Designing a minibinder against CsgE

CsgE from Salmonella typhi is part of the machinery that exports and assembles curli, the amyloid fibres on the bacterial surface. The site considered here is a stretch of strand flanked by loops and a helical face, with exposed aromatic rings set among charged side chains.

The target sequence: NEVEVEVPGLLTDHTVSSIGHEFYRAFSDKWESEYTGNLTINERPSARWGSWITITVNQDVIFQTFLFPMKRDFEKTVVFALAQTEEALNRRQIDQTLLSTSDLARDEF

The starting minibinder, 73 residues long: SNEVTEETLQYYKDRIARLQAEEEYFSEERKINLDEADGYIELLEIYLKQGYDQYAKKELVELAEDLLQEVEQ

Predicted starting complex, target first:
């Protein structure tokens, strides 16, 4: 193969409710990562707490949160998700290079 | 210390359980706030088991604490 193809990162919407789709849109509008792989935003609606949102890479959950129906903390939740997803991807890259050592102050997956 | 631990989790679970025992006397707003705090604490339990960093765990504690203070006013 003599052609290098830049493969942009993809963000896949697997949400199902209106507030889930709002979360996906807000997240995708602000997502500016150098990560080139695929991220999927998933939702499991809950009668009690609104929605359980997970963000996955190759079916591995790298971030999760609840998305409450009253939207009180909606913007904070989006900002939190963006920050934590980027941190999780960075940690995943370090783990894959096998340079990481156990952090005695933290439990890592 | 300010570290979020299993003791932190148990403290909030106990506090929420005490409030839930009285929730039939709460306004709708207080019930909603209590339910959301309970949700953040359930998520905290997941974060502890899965090794999320202290910054992430502290954020959940702060969100739960703010809601619980409103419930207890």
């Amino acid at each position: 193969n003599e052609v290098e193809v830049e493969v942009p990162g993809l963000l896949t919407d697997h949400t199902v409710s209106s507030i889930g789709h709002e979360f996906y849109r807000a997240f995708s509008d602000k997502w500016e990562s150098e990560y080139t792989g695929n991220l999927t935003i998933n939702e499991r609606p809950s009668a009690r707490w609104g929605s359980w949102i997970t963000i996955t890479v190759n079916q591995d959950v790298i971030f999760q949160t609840f998305l409450f129906p009253m939207k009180r903390d909606f913007e904070k939740t989006v900002v939190f998700a963006l920050a934590q997803t980027e941190e999780a991807l960075n940690r995943r890259q370090i783990d894959q290079t096998l340079l990481s050592t156990s952090d005695l102050a933290r439990d890592e997956f | 210390s300010n570290e979020v631990t299993e003791e932190t989790l148990q403290y909030y679970k106990d506090r929420i359980a005490r409030l839930q025992a009285e929730e039939e006397y709460f306004s709708e707003e207080r019930k909603i706030n209590l339910d959301e705090a309970d949700g953040y604490i359930e998520l905290l339990e997941i974060y502890l088991k899965q090794g999320y960093d202290q910054y992430a765990k502290k954020e959940l504690v702060e969100l739960a604490e703010d809601l619980l203070q409103e419930v207890e006013q």

On the target, the strand runs from Ile62 to Phe66. The loops supply Arg48, Trp49, Phe68 and Met70, and the helical face carries Arg72, Asp73, Lys76, Phe80, Gln84, Glu87 and Arg91. The binder meets this surface with its second and third helices and the loop between them.

Every structure and binding outcome here is a computed prediction, not a measurement. Each mutant is compared with the parent, meaning the best design up to that point.

1. The first mutant changes binder Glu36 to Phe and Leu67 to Gln. Glu36, on helix 2, rests against target Phe68 near the similarly charged Asp73, while Leu67, on helix 3, grazes target Arg72. Judged against the parent, the pair confers greatly diminished predicted binding. No reliable bound pose emerges, so contacts cannot show which change is responsible.

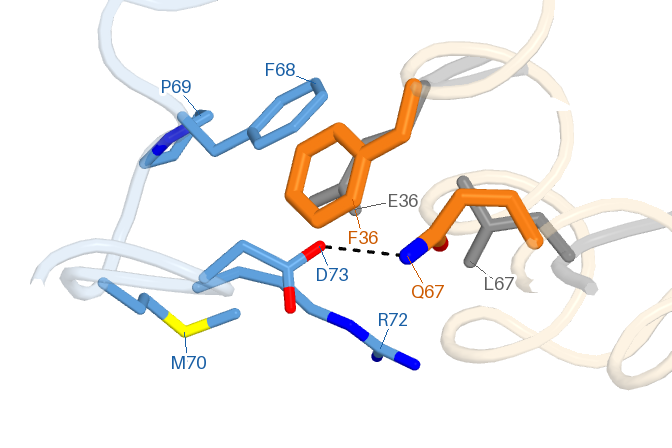
Binder Glu36 to Phe and Leu67 to Gln, with old side chains in gray, new ones in orange, and target residues including Phe68, Arg72 and Asp73 in blue. Each close-up shows one of several predicted models, with close polar atoms joined by dashes; the text goes by what most predictions agree on, which may be fewer bonds.

2. Binder Asp35 changes to Leu, and Ala56 to Ser. Asp35 forms a salt bridge with target Arg48 and a backbone hydrogen bond to Trp49, and Ala56 lies against target Phe80. As a result of these changes, predicted affinity decreases sharply. The binder's placement becomes uncertain. Removing a charge pair could account for this, as could putting a hydroxyl against an aromatic ring.

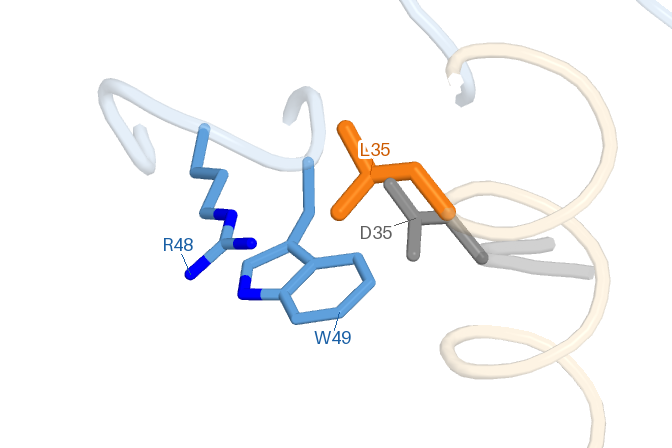
Binder Asp35 to Leu, with target Arg48 and Trp49.

3. On binder helix 2, Asn33 changes to Phe and Gln50 to Asn. The original amides make hydrogen bonds to target Arg72 and Gln64, respectively. Essentially no effect on affinity is expected, and the parent stays. Phe33 only brushes Arg72, and Asn50 has no lasting partner. New contacts may compensate: binder Glu36 pairs with target Arg72, and binder Ile46 meets target Trp52 and Gln64.

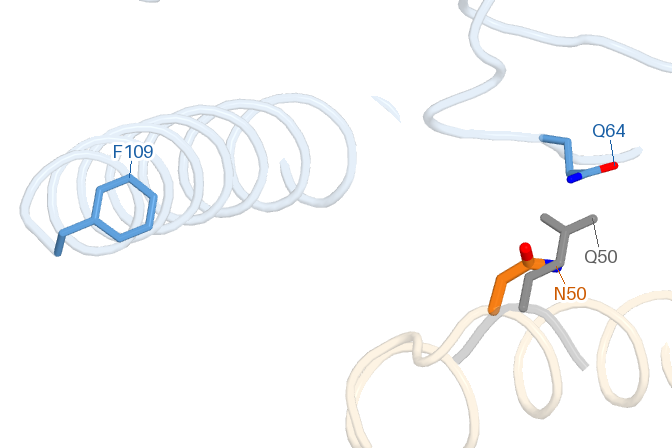
Binder Gln50 to Asn, with target Gln64 and Phe109.

4. This mutant changes binder Gln50 to Asn alone, shortening the side chain that reaches target Gln64 by one carbon. The prediction is a loss of affinity. There is no dependable pose, but the shorter amide plausibly falls short of its partner. Phe33 apparently offsets that cost in the previous mutant.

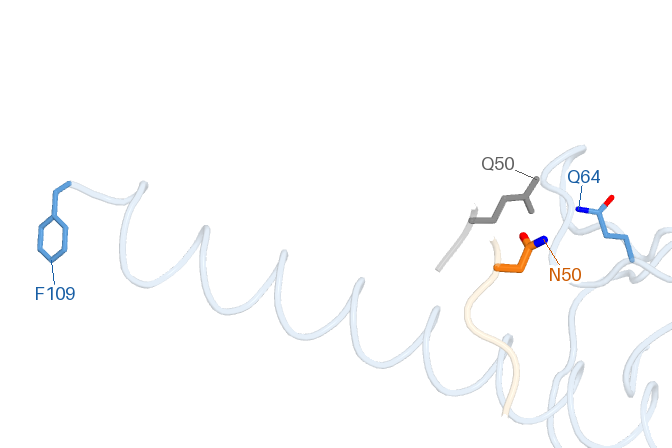
Binder Gln50 to Asn as a single change, with target Gln64 and Phe109.

5. Binder Glu42 changes to Leu and Lys49 to Ile, both on helix 2. Glu42 leans on target Trp49, while binder Lys49 just reaches target Phe109. Compared with the parent, this mutant shows improved predicted binding, and both changes are carried forward. Leu42 touches target Phe66 as well as Trp49, whereas binder Ile49 makes no consistent contact. A nonpolar side chain probably suits the two rings better than a carboxylate, although neither change is tested alone.

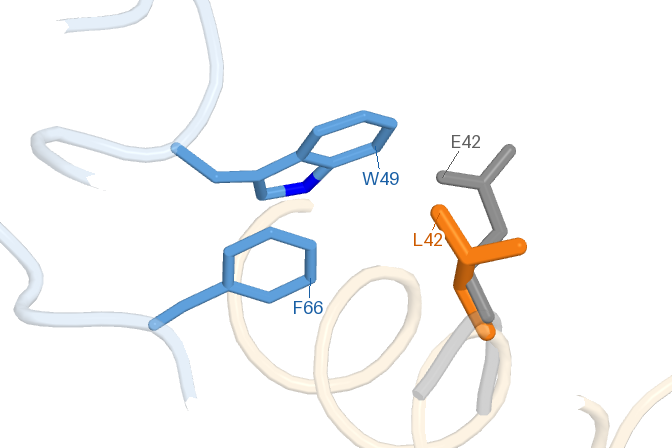
Binder Glu42 to Leu, with target Trp49 and Phe66.

6. Binder Asp38 changes to Gln, and Leu43 to Tyr. In this parent, Asp38 only skims target Arg48 and Trp49, while Leu43 sits on the target strand at Gln64, Thr65 and Phe66. With these changes, computed affinity falls steeply. The resulting pose is unreliable. Tyrosine may be too bulky for the space over the strand, but Gln38 could share the blame.

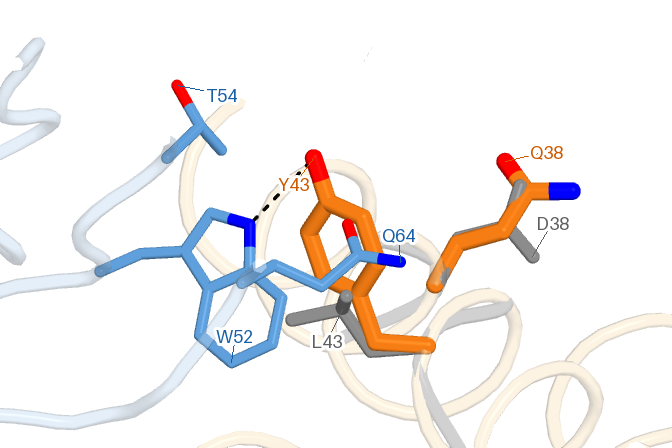
Binder Leu43 to Tyr and Asp38 to Gln, with the old binder laid onto the new pose beside target Trp52, Thr54 and Gln64.

7. Changing binder Glu36 to Arg reverses the charge of a residue lying against target Phe68. The expected effect on affinity is strongly detrimental. Arg36 keeps that contact, reaches target Met70 and forms a salt bridge with Asp73, but it also sits close to the target's positive Arg72. Contacts shift elsewhere too, with binder Leu43 leaving target Gln64. Repulsion and rearrangement may together outweigh the new charge pair.

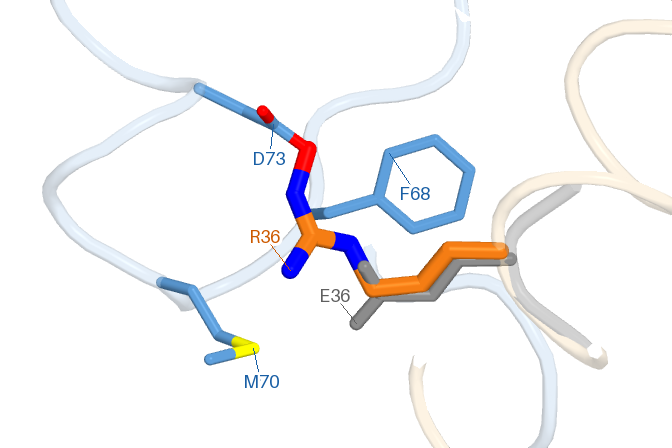
Binder Glu36 to Arg, with target Phe68, Met70 and Asp73.

8. Binder Asn33, which hydrogen bonds to target Arg72, changes to Tyr. A large loss of affinity is predicted, and no convincing pose is found. The missing hydrogen bond is unlikely to be the whole story, since Phe is tolerated here in mutant 3. Tyrosine's hydroxyl or the different sequence background may matter.

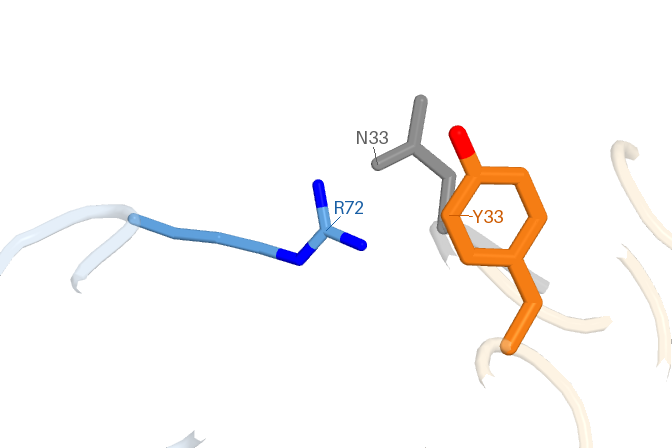
Binder Asn33 to Tyr, with target Arg72.

9. Binder Glu36 to Phe is now paired with Tyr40 to Ile. Both original residues touch target Phe68, and Tyr40 also hydrogen bonds to target Asp73. Relative to the parent, modelled binding is much weaker. The complex is too uncertain to interpret. Both mutants containing Phe36 fare badly, which casts suspicion on it, but each carries a second change.

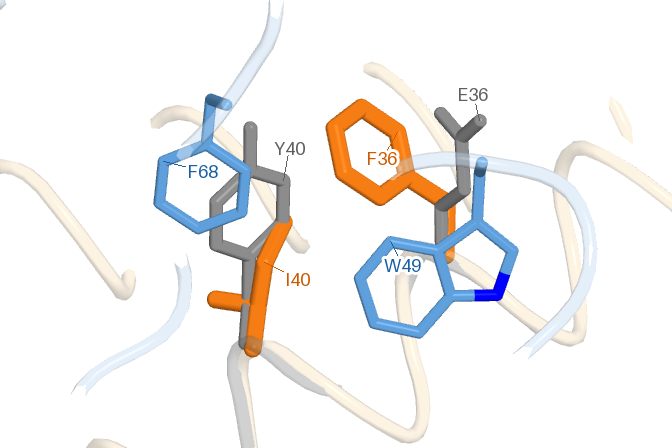
Binder Glu36 to Phe and Tyr40 to Ile, with the old binder laid onto the new pose beside target Trp49 and Phe68.

10. On helix 3, binder Leu63, which rests against target Asp73, changes to Trp. As a result, predicted affinity decreases, and the parent is kept. The indole reaches target Lys76 and Phe80, but binder Tyr40 and Gln50 lose their hydrogen bonds to target Asp73 and Gln64, and binder Leu42 leaves target Phe66. Despite a few new contacts elsewhere, fitting the large ring seems to unsettle helix 2 in this background.

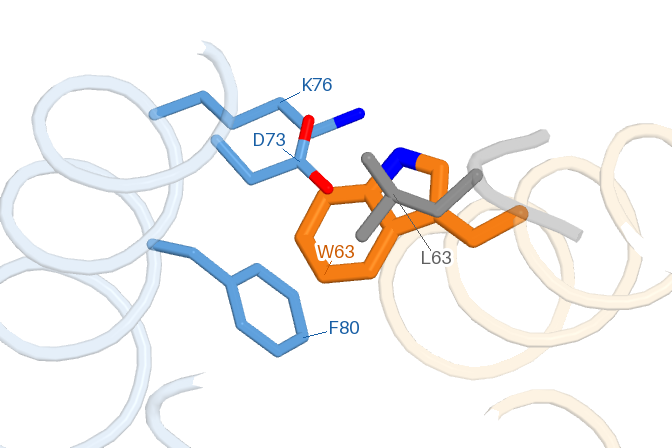
Binder Leu63 to Trp, with target Asp73, Lys76 and Phe80.

11. This mutant combines binder Leu42 to Phe with Leu63 to Trp. In the parent, Leu42 touches target Trp49 and Phe66, and Leu63 touches target Asp73. The prediction is a large gain in affinity, making this the new parent. Phe42 contacts both target rings, and Trp63 again lies on Lys76 and Phe80. Binder Ile32 meets target Met70, and binder Glu36 takes over from Glu70 in pairing with target Arg72. Only Phe42 separates this mutant from the previous one, so it makes the difference when Trp63 is present, perhaps by keeping Phe66 within reach. Its effect without Trp63 is untested.

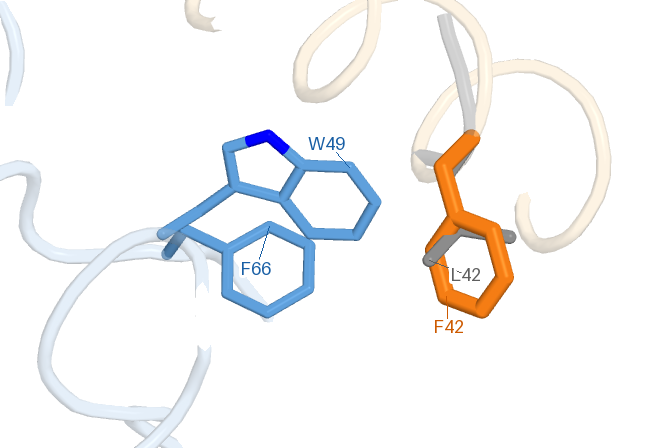
Binder Leu42 to Phe, with target Trp49 and Phe66.

12. Binder Glu59, a helix 3 residue lying against target Phe80, changes to Gln. The expected effect on affinity is beneficial, and Gln59 joins the parent. It keeps the Phe80 contact, while binder Tyr40 loses its hydrogen bond to target Asp73 and binder Leu43 parts from target Trp52. These contacts do not explain the gain, though a neutral amide may be easier than a carboxylate to shield from water beside a ring.

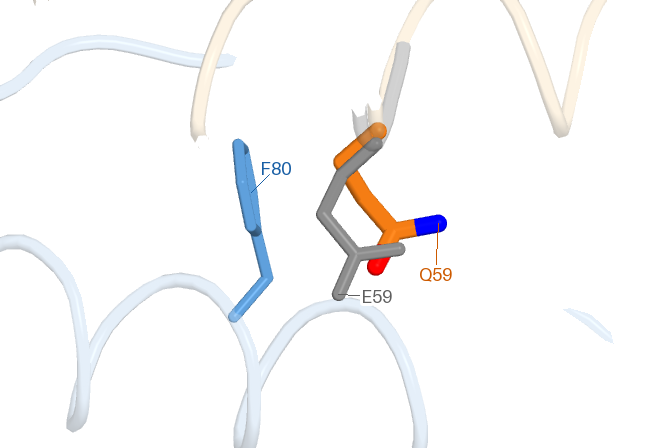
Binder Glu59 to Gln, with target Phe80.

13. Binder Ile32, on helix 2 against target Met70, changes to Gln. Judged against the parent, predicted binding is about the same, and Ile32 stays. Gln32 touches Met70 as well, suggesting that glutamine's methylene groups can stand in for the branched hydrocarbon here.

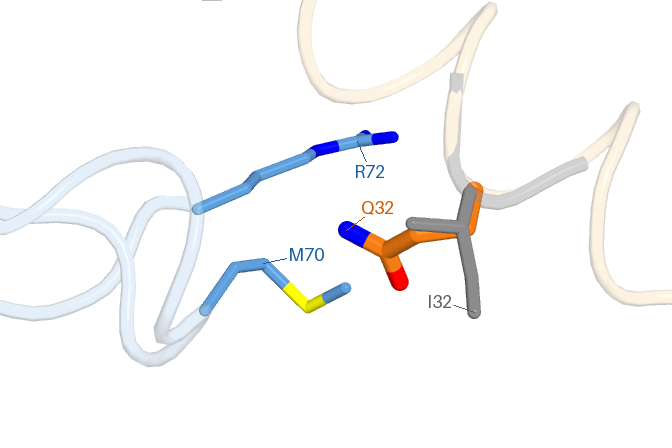
Binder Ile32 to Gln, with target Met70 and Arg72.

14. Binder Asp38 changes to Val, and Gln59 to Trp. In this parent, Asp38 forms a salt bridge with target Arg48 and touches Trp49, while Gln59 lies on target Phe80. As a result, computed affinity decreases slightly, and neither change is kept. Val38 retains Trp49 but gives up the salt bridge, and Trp59 spreads onto target Val79 as binder Ala56 loses Phe80. Binder Tyr40 switches its hydrogen bond from target Lys76 to Asp73. The extra packing may nearly repay the losses, but the two changes cannot be separated.

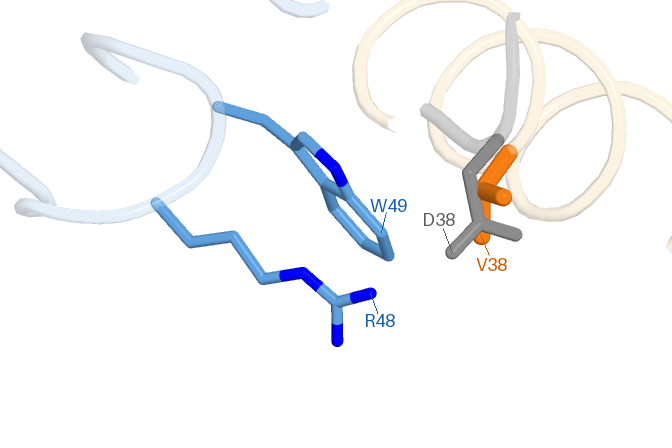
Binder Asp38 to Val, with target Arg48 and Trp49.

The best design overall is mutant 12, which carries Glu42 to Phe, Lys49 to Ile, Glu59 to Gln and Leu63 to Trp. It is predicted to bind far better than the starting design, and its interface is modelled with confidence.

Its sequence: SNEVTEETLQYYKDRIARLQAEEEYFSEERKINLDEADGYIFLLEIYLIQGYDQYAKKQLVEWAEDLLQEVEQ

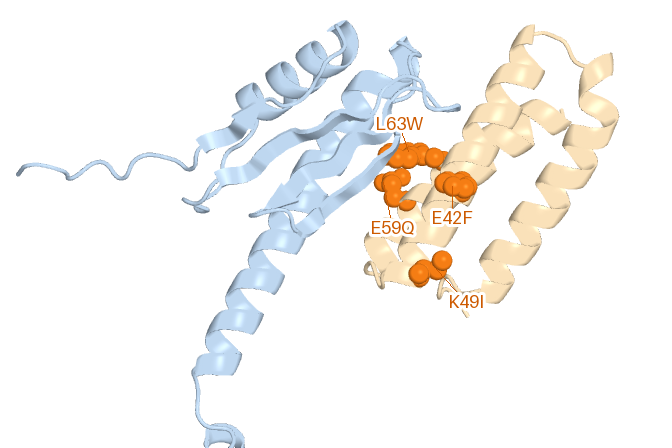
The whole final complex, with the target in pale blue, the binder in pale orange, and side chains that differ from the start as orange spheres.

Against CsgE, the predictions favor covering the target's exposed rings with mostly uncharged side chains. Binder position 42 does best with a hydrophobic residue against target Trp49 and Phe66, especially Phe when paired with binder Trp63 over target Lys76 and Phe80. Binder Tyr47, Ala56 and Leu60 also surround Phe80, and neutral Gln is preferred to Glu beside it at position 59. Binder Leu43 covers the strand, and Tyr40 rests on target Phe68.

Around that packing, the favored design keeps its polar partners. Binder Asp35 and Asp38 pair with target Arg48, binder Asn33 and Glu36 with target Arg72, and binder Asp53 with target Arg91. Binder Gln50 reaches target Gln64, while position 32 accepts either Ile or Gln.

In the binder, the predictions argue against Arg at 36, Tyr at 33, Asn at 50 on its own, and Trp at 63 while 42 is still Leu. Leu at 35, Phe at 36, Ile at 40, Tyr at 43, Ser at 56 and Gln at 67 also call for caution, though the evidence against them comes only from paired changes.